Biochemist: What is the target, and where does the binder sit?

Structural biologist: It is a RelE/StbE-family mRNA interferase toxin from Labrys. The site spans a helix near the N-terminus, a patch of strands and the nearby loops, including the C-terminal tail. All structures and binding effects here are computed rather than measured, so they may be mistaken.

Biochemist: The target's sequence is: MQVRWTTPALSDIEHIHAWHKPHSEHDAAKLVSRLRERAESLAALPKQGRPGRVAGTRELTVSGTSYLILYRLRGDYVDLLRVLHTRQQWPLKS

The starting nanobody, numbered sequentially along its chain, is: QVQLVETGGGLVQAGGSLRLSCATSGFDLRFYSAGWYRQAPGKERELVASIGVLGNTKYADSVKGRFTISRDNAKNTISLEMNSLKPDDTAVYYCNIFDNLHRPSENWGQGTQVTVSS

In the opening round, is binding worse or better with Ser50Asp and Phe98Ile together?

Structural biologist: Worse, by prediction. The binder's Ser50, in CDR2, hydrogen-bonds to the target's Gln88, which Phe98 in CDR3 only grazes. The variant has no reliable pose. Aspartate may be costly to bury, or the lost ring may have supported CDR3, but the two effects cannot be separated.

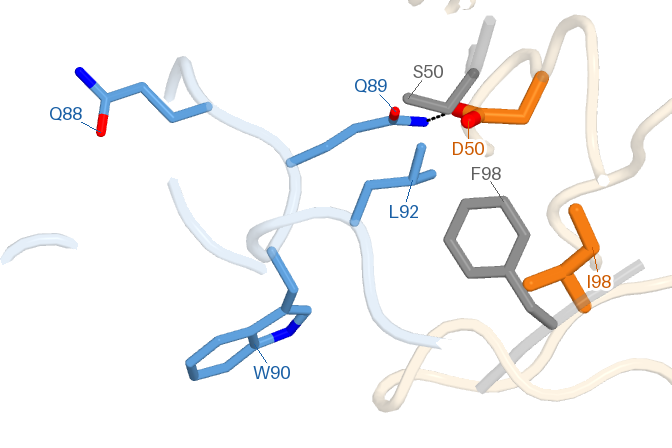
Ser50Asp and Phe98Ile near the target's Gln88, Gln89 and Trp90, with old side chains gray, new ones orange and target residues blue. Here and below, any dashes link polar atoms that lie close in one sampled model; the text follows the consensus of the predictions, so the two can differ.

Biochemist: After Gly52Asn with Leu54Arg, does the nanobody bind more or less avidly?

Structural biologist: Far less avidly, the prediction suggests. In CDR2, Gly52 just brushes the target's Gln88, while Leu54 rests against the target's Arg53, Leu68 and Leu84. No convincing complex emerges. A positive charge looks ill suited to those neighbors, though this pair alone cannot assign blame.

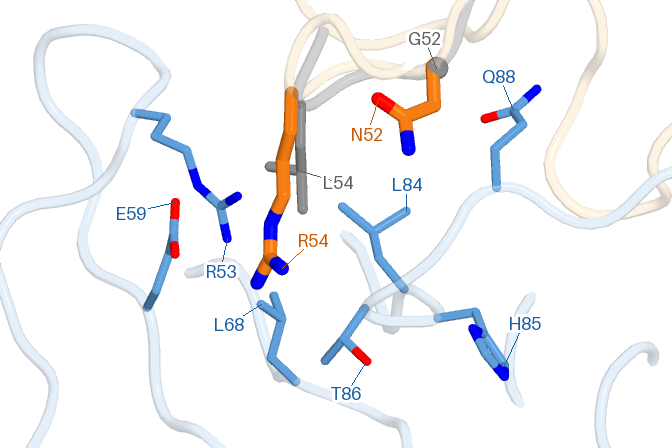
Gly52Asn and Leu54Arg, overlaid on the earlier pose, near the target's Arg53, Leu68, Leu84 and Gln88.

Biochemist: Would swapping the incumbent for the Phe31Met variant improve our hit?

Structural biologist: No, it is predicted to be a lateral change. Phe31, in CDR1, lies against the target's Leu70 and Leu81 and makes a backbone hydrogen bond to its Arg82. Methionine keeps all of that, although the binder's Lys58 loses touch with the target's Gln88. A flexible, greasy chain apparently serves as well as the ring. The starting design remains the incumbent.

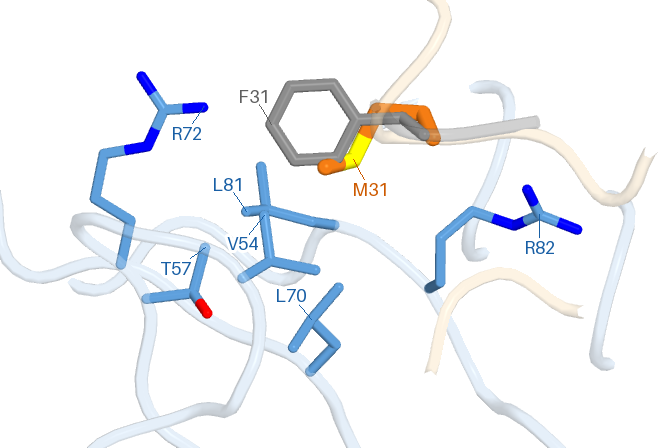
Phe31Met beside the target's Leu70, Leu81 and Arg82.

Biochemist: Tighter or looser binding after Leu54Arg alone?

Structural biologist: Much looser, as modelled, with no dependable pose. So this mutation is damaging even without Gly52Asn. It probably forces a charged group against the target's Leu68 and Leu84, with the like-charged Arg53 alongside.

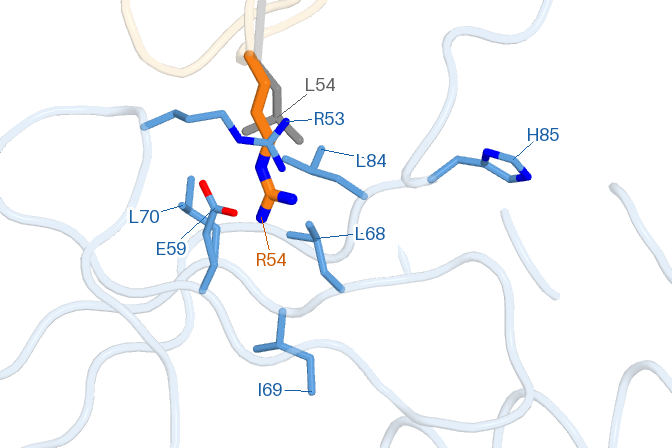
Leu54Arg, overlaid on the earlier pose, among the target's Arg53, Leu68 and Leu84.

Biochemist: Is binding preserved in the Tyr32Phe variant?

Structural biologist: No, it is predicted to be reduced. The binder's Tyr32, in CDR1, makes only glancing contact with the target's Arg82, yet removing its hydroxyl leaves the placement uncertain. The contacts do not explain this.

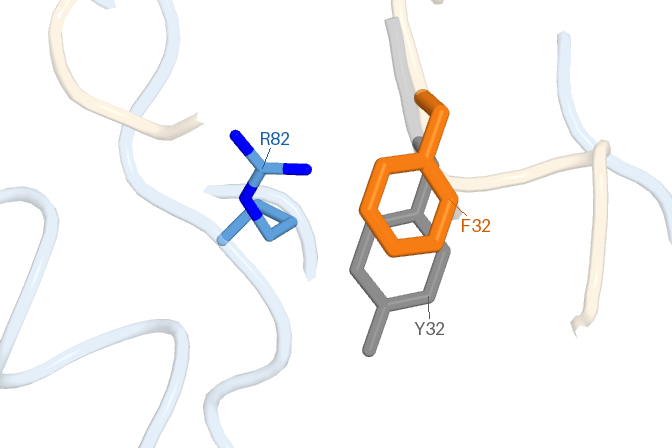
Tyr32Phe next to the target's Arg82.

Biochemist: Could Leu54Lys weaken the interaction?

Structural biologist: Yes, it is expected to weaken it greatly. Leucine's fit against the target's Arg53, Leu68 and Leu84 gives way to no trustworthy pose. Lysine is slimmer than arginine but also positive, which again suggests that this largely nonpolar spot rejects the charge.

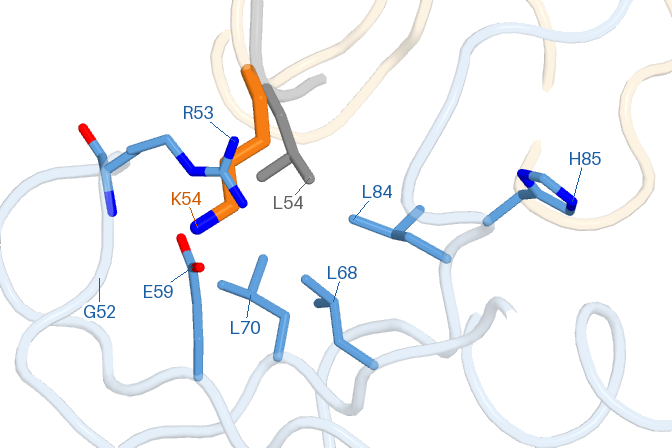
Leu54Lys, overlaid on the earlier pose, near the target's Arg53, Leu68 and Leu84.

Biochemist: Is binding worse or better with Asn100His?

Structural biologist: The prediction is worse. Asn100, in CDR3, hydrogen-bonds to Asp12 and leans on His15, both in the target's helix. With histidine, the complex cannot be placed with confidence. The bulkier ring may be unable to reproduce the geometry of the small amide's hydrogen bond.

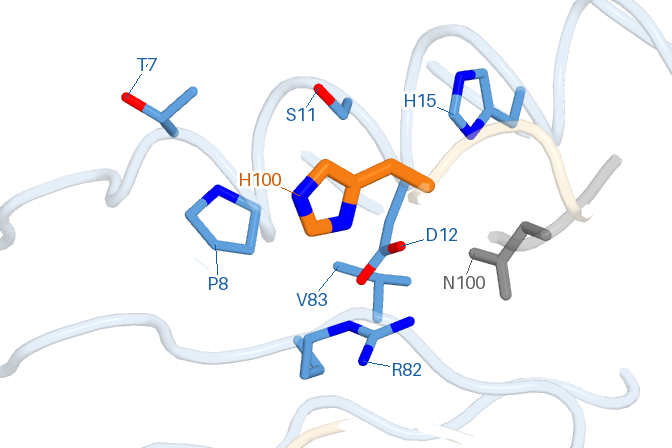
Asn100His, overlaid on the earlier pose, by the target's Asp12 and His15.

Biochemist: After Phe31Asn with Leu101Ile, is binding more or less avid?

Structural biologist: Much less avid, it seems from the prediction, and no clear pose remains. Phe31 covers the target's Leu70 and Leu81, where a polar amide would be a poor substitute. Leu101, in CDR3, touches the target's His15, and isoleucine's different branching could disturb that. Either or both may be responsible.

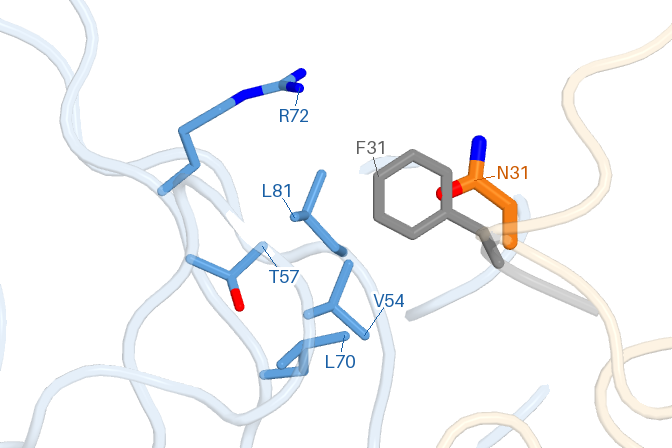
Phe31Asn, overlaid on the earlier pose, near the target's Leu70 and Leu81.

Biochemist: Would trading the incumbent for the Gly52Leu variant improve our hit?

Structural biologist: Yes, a predicted improvement. Where glycine hardly reaches the target's Gln88, leucine nestles against both Gln88 and Trp90, plausibly filling empty space beside the tail. The pose shifts: the binder's Phe31 exchanges the target's Leu70 for Thr57, its Leu47 leaves Pro91, and its Asn56 leaves Gln88. This variant becomes the incumbent.

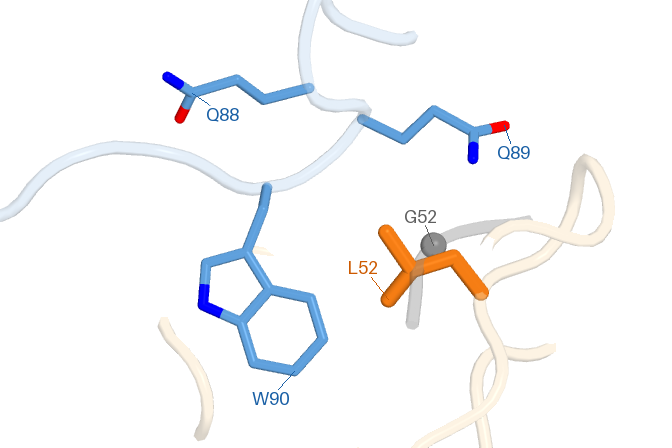
Gly52Leu beside the target's Gln88, Gln89 and Trp90.

Biochemist: With Leu52 in place, tighter or looser after Phe31Ser?

Structural biologist: Far looser, in the model. In this incumbent, Phe31 contacts the target's Thr57, Arg72 and Leu81, and keeps its backbone bond to Arg82. The serine variant finds no reliable pose. Presumably serine is too small and polar to cover a patch that this design relies on the ring to fill.

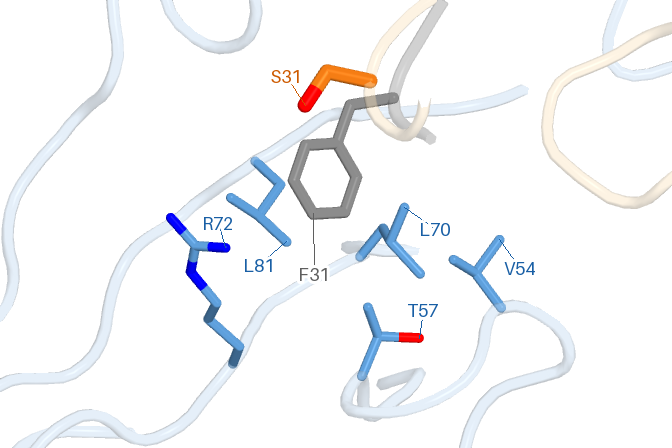
Phe31Ser, overlaid on the earlier pose, near the target's Thr57, Arg72 and Leu81.

Biochemist: Is binding preserved in the Leu54Val variant?

Structural biologist: No, predicted binding falls sharply. Leu54 now lies against the target's Arg53 and Leu84, and valine gives no credible complex. Since valine is also hydrophobic, avoiding charge is not enough. The position seems to need leucine's reach and shape too.

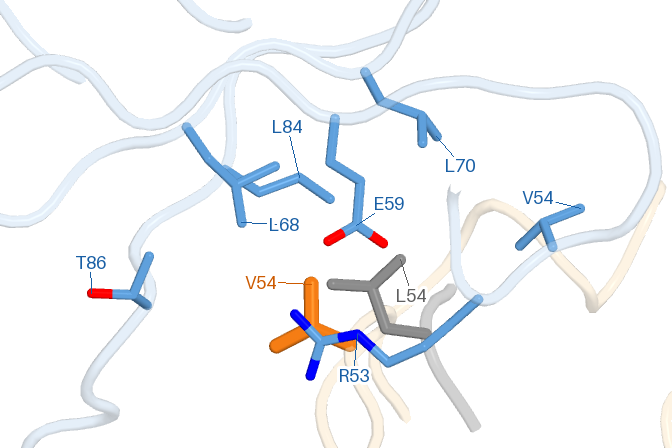
Leu54Val near the target's Arg53, Leu68 and Leu84.

Biochemist: Could Val53Gln weaken the interaction?

Structural biologist: Yes, the prediction is a severe weakening. The binder's Val53, in CDR2, sits on the target's Leu84, and with glutamine the pose becomes doubtful. A longer, polar side chain probably pays to shed its water and gains little from a leucine in return.

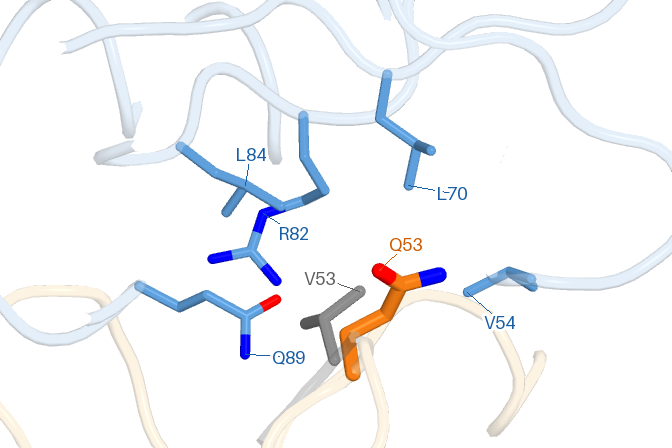
Val53Gln, overlaid on the earlier pose, near the target's Arg82 and Leu84.

Biochemist: Is binding worse or better with Tyr32Ile?

Structural biologist: Far worse, as computed. Tyr32 only skims the target's Pro8 and Arg82, but the isoleucine variant has no settled pose. Such light contacts do not account for the loss. As phenylalanine also falls short, the whole tyrosine may help to shape the binder's own loops.

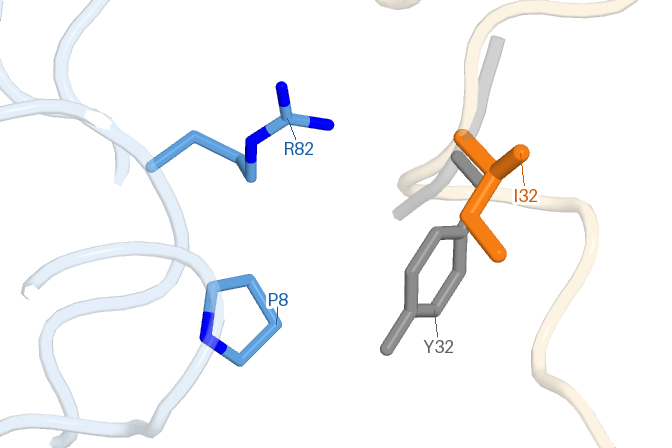
Tyr32Ile beside the target's Pro8 and Arg82.

Biochemist: After Phe31Tyr, does the nanobody bind more or less avidly?

Structural biologist: Far less avidly, it appears from the prediction. Phenylalanine's fit against the target's Thr57, Arg72 and Leu81 is replaced by no convincing arrangement. Tyrosine adds only a hydroxyl, so in this pose the ring's tip may have no spare room, or no partner for a polar group.

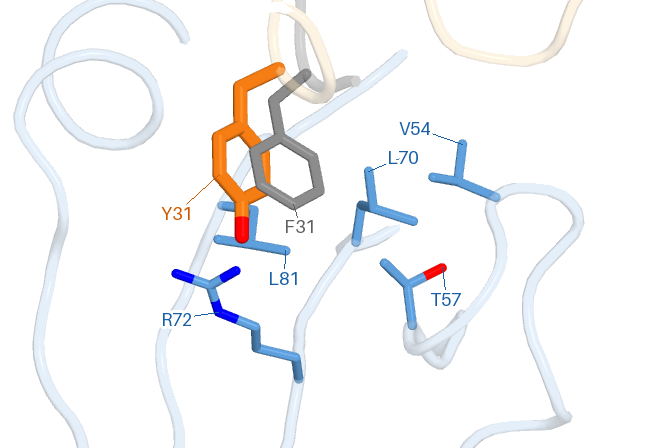
Phe31Tyr, overlaid on the earlier pose, near the target's Thr57, Arg72 and Leu81.

Biochemist: Would replacing the incumbent with the Arg30Ile variant improve our hit?

Structural biologist: Yes, a large predicted improvement. The binder's Arg30, in CDR1, touches the target's Val54 but holds its positive charge close to the target's Arg72 and Arg74. Isoleucine keeps Val54 and adds Leu81, so it likely both relieves repulsion and improves the nonpolar fit.

The pose moves again. The binder's Phe31 leaves the target's Thr57 for Thr6 and Pro8, and its Leu54 gains Leu70. In CDR3, Asp99 loses its contact with the target's His15, and Arg103 its hydrogen bond to the same residue. The new incumbent carries Ile30 and Leu52.

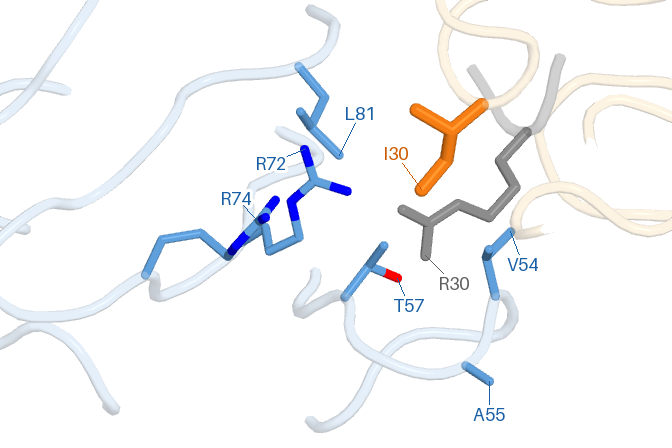
Arg30Ile among the target's Val54, Arg72, Arg74 and Leu81.

Biochemist: On that background, tighter or looser after Phe31Ser with His102Gln?

Structural biologist: Much tighter, by prediction, and both mutations are kept. Ser31 gives up the ring's contacts with the target's Thr6 and Leu81 but retains Pro8 and the backbone bond to Arg82. In CDR3, Gln102 lies along the target's Gln89, Trp90 and Pro91 as histidine did, and adds a hydrogen bond to the Gln89 backbone that this incumbent lacks. The binder's Tyr32 also settles onto the target's Pro8, and its Val53 onto Arg82.

Phe31Ser alone fares badly in the earlier design. Perhaps Ile30, by covering the target's Leu81, makes the ring dispensable, but neither mutation can be credited separately here.

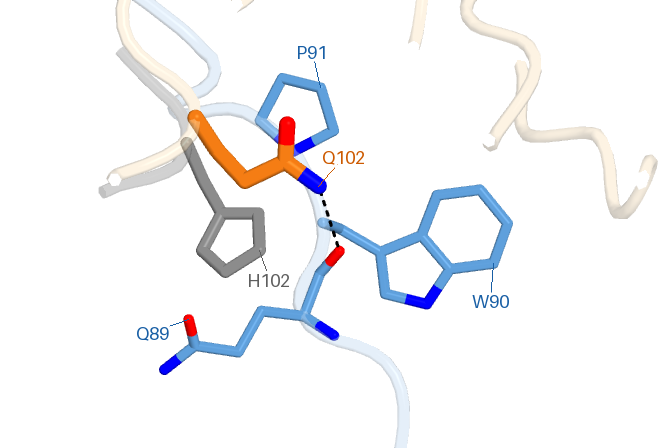
His102Gln beside the target's Gln89, Trp90 and Pro91.

Biochemist: Which design is best overall?

Structural biologist: That one, with Arg30Ile, Phe31Ser, Gly52Leu and His102Gln. Its modelled interface is confident, and it is predicted to bind far better than the start.

Its sequence is: QVQLVETGGGLVQAGGSLRLSCATSGFDLISYSAGWYRQAPGKERELVASILVLGNTKYADSVKGRFTISRDNAKNTISLEMNSLKPDDTAVYYCNIFDNLQRPSENWGQGTQVTVSS

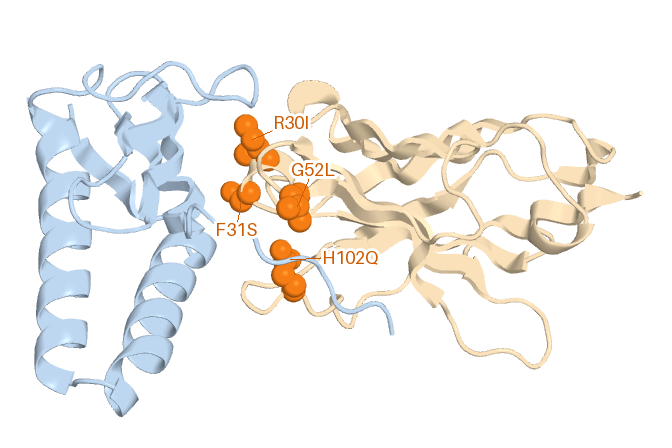
The whole final complex, with the target pale blue, the binder pale orange and the side chains that differ from the start as orange spheres.

Biochemist: So what does this target want from a binder?

Structural biologist: The predictions favor nonpolar cover for the target's Val54, Leu70, Leu81 and Leu84, supplied by the binder's Ile30, Val53 and Leu54. Near the target's Arg72 they favor removing positive charge, and the binder's Asp28 ends up in a salt bridge there. Along the target's tail, from Gln88 to Pro91, they favor a leucine at binder position 52, with Ser50, Asn56, Phe98 and Gln102 alongside. At the helix, they favor keeping the binder's Asn100 hydrogen-bonded to the target's Asp12, and its Tyr32 beside Pro8.

They disfavor a positive or shorter side chain at binder position 54, glutamine at 53, histidine at 100, and phenylalanine or isoleucine at 32. Position 31 depends on context. It holds its backbone bond to the target's Arg82 in each successive incumbent, and seems to need a nonpolar side chain while Arg30 is present, yet takes serine in the company of Ile30 and Gln102.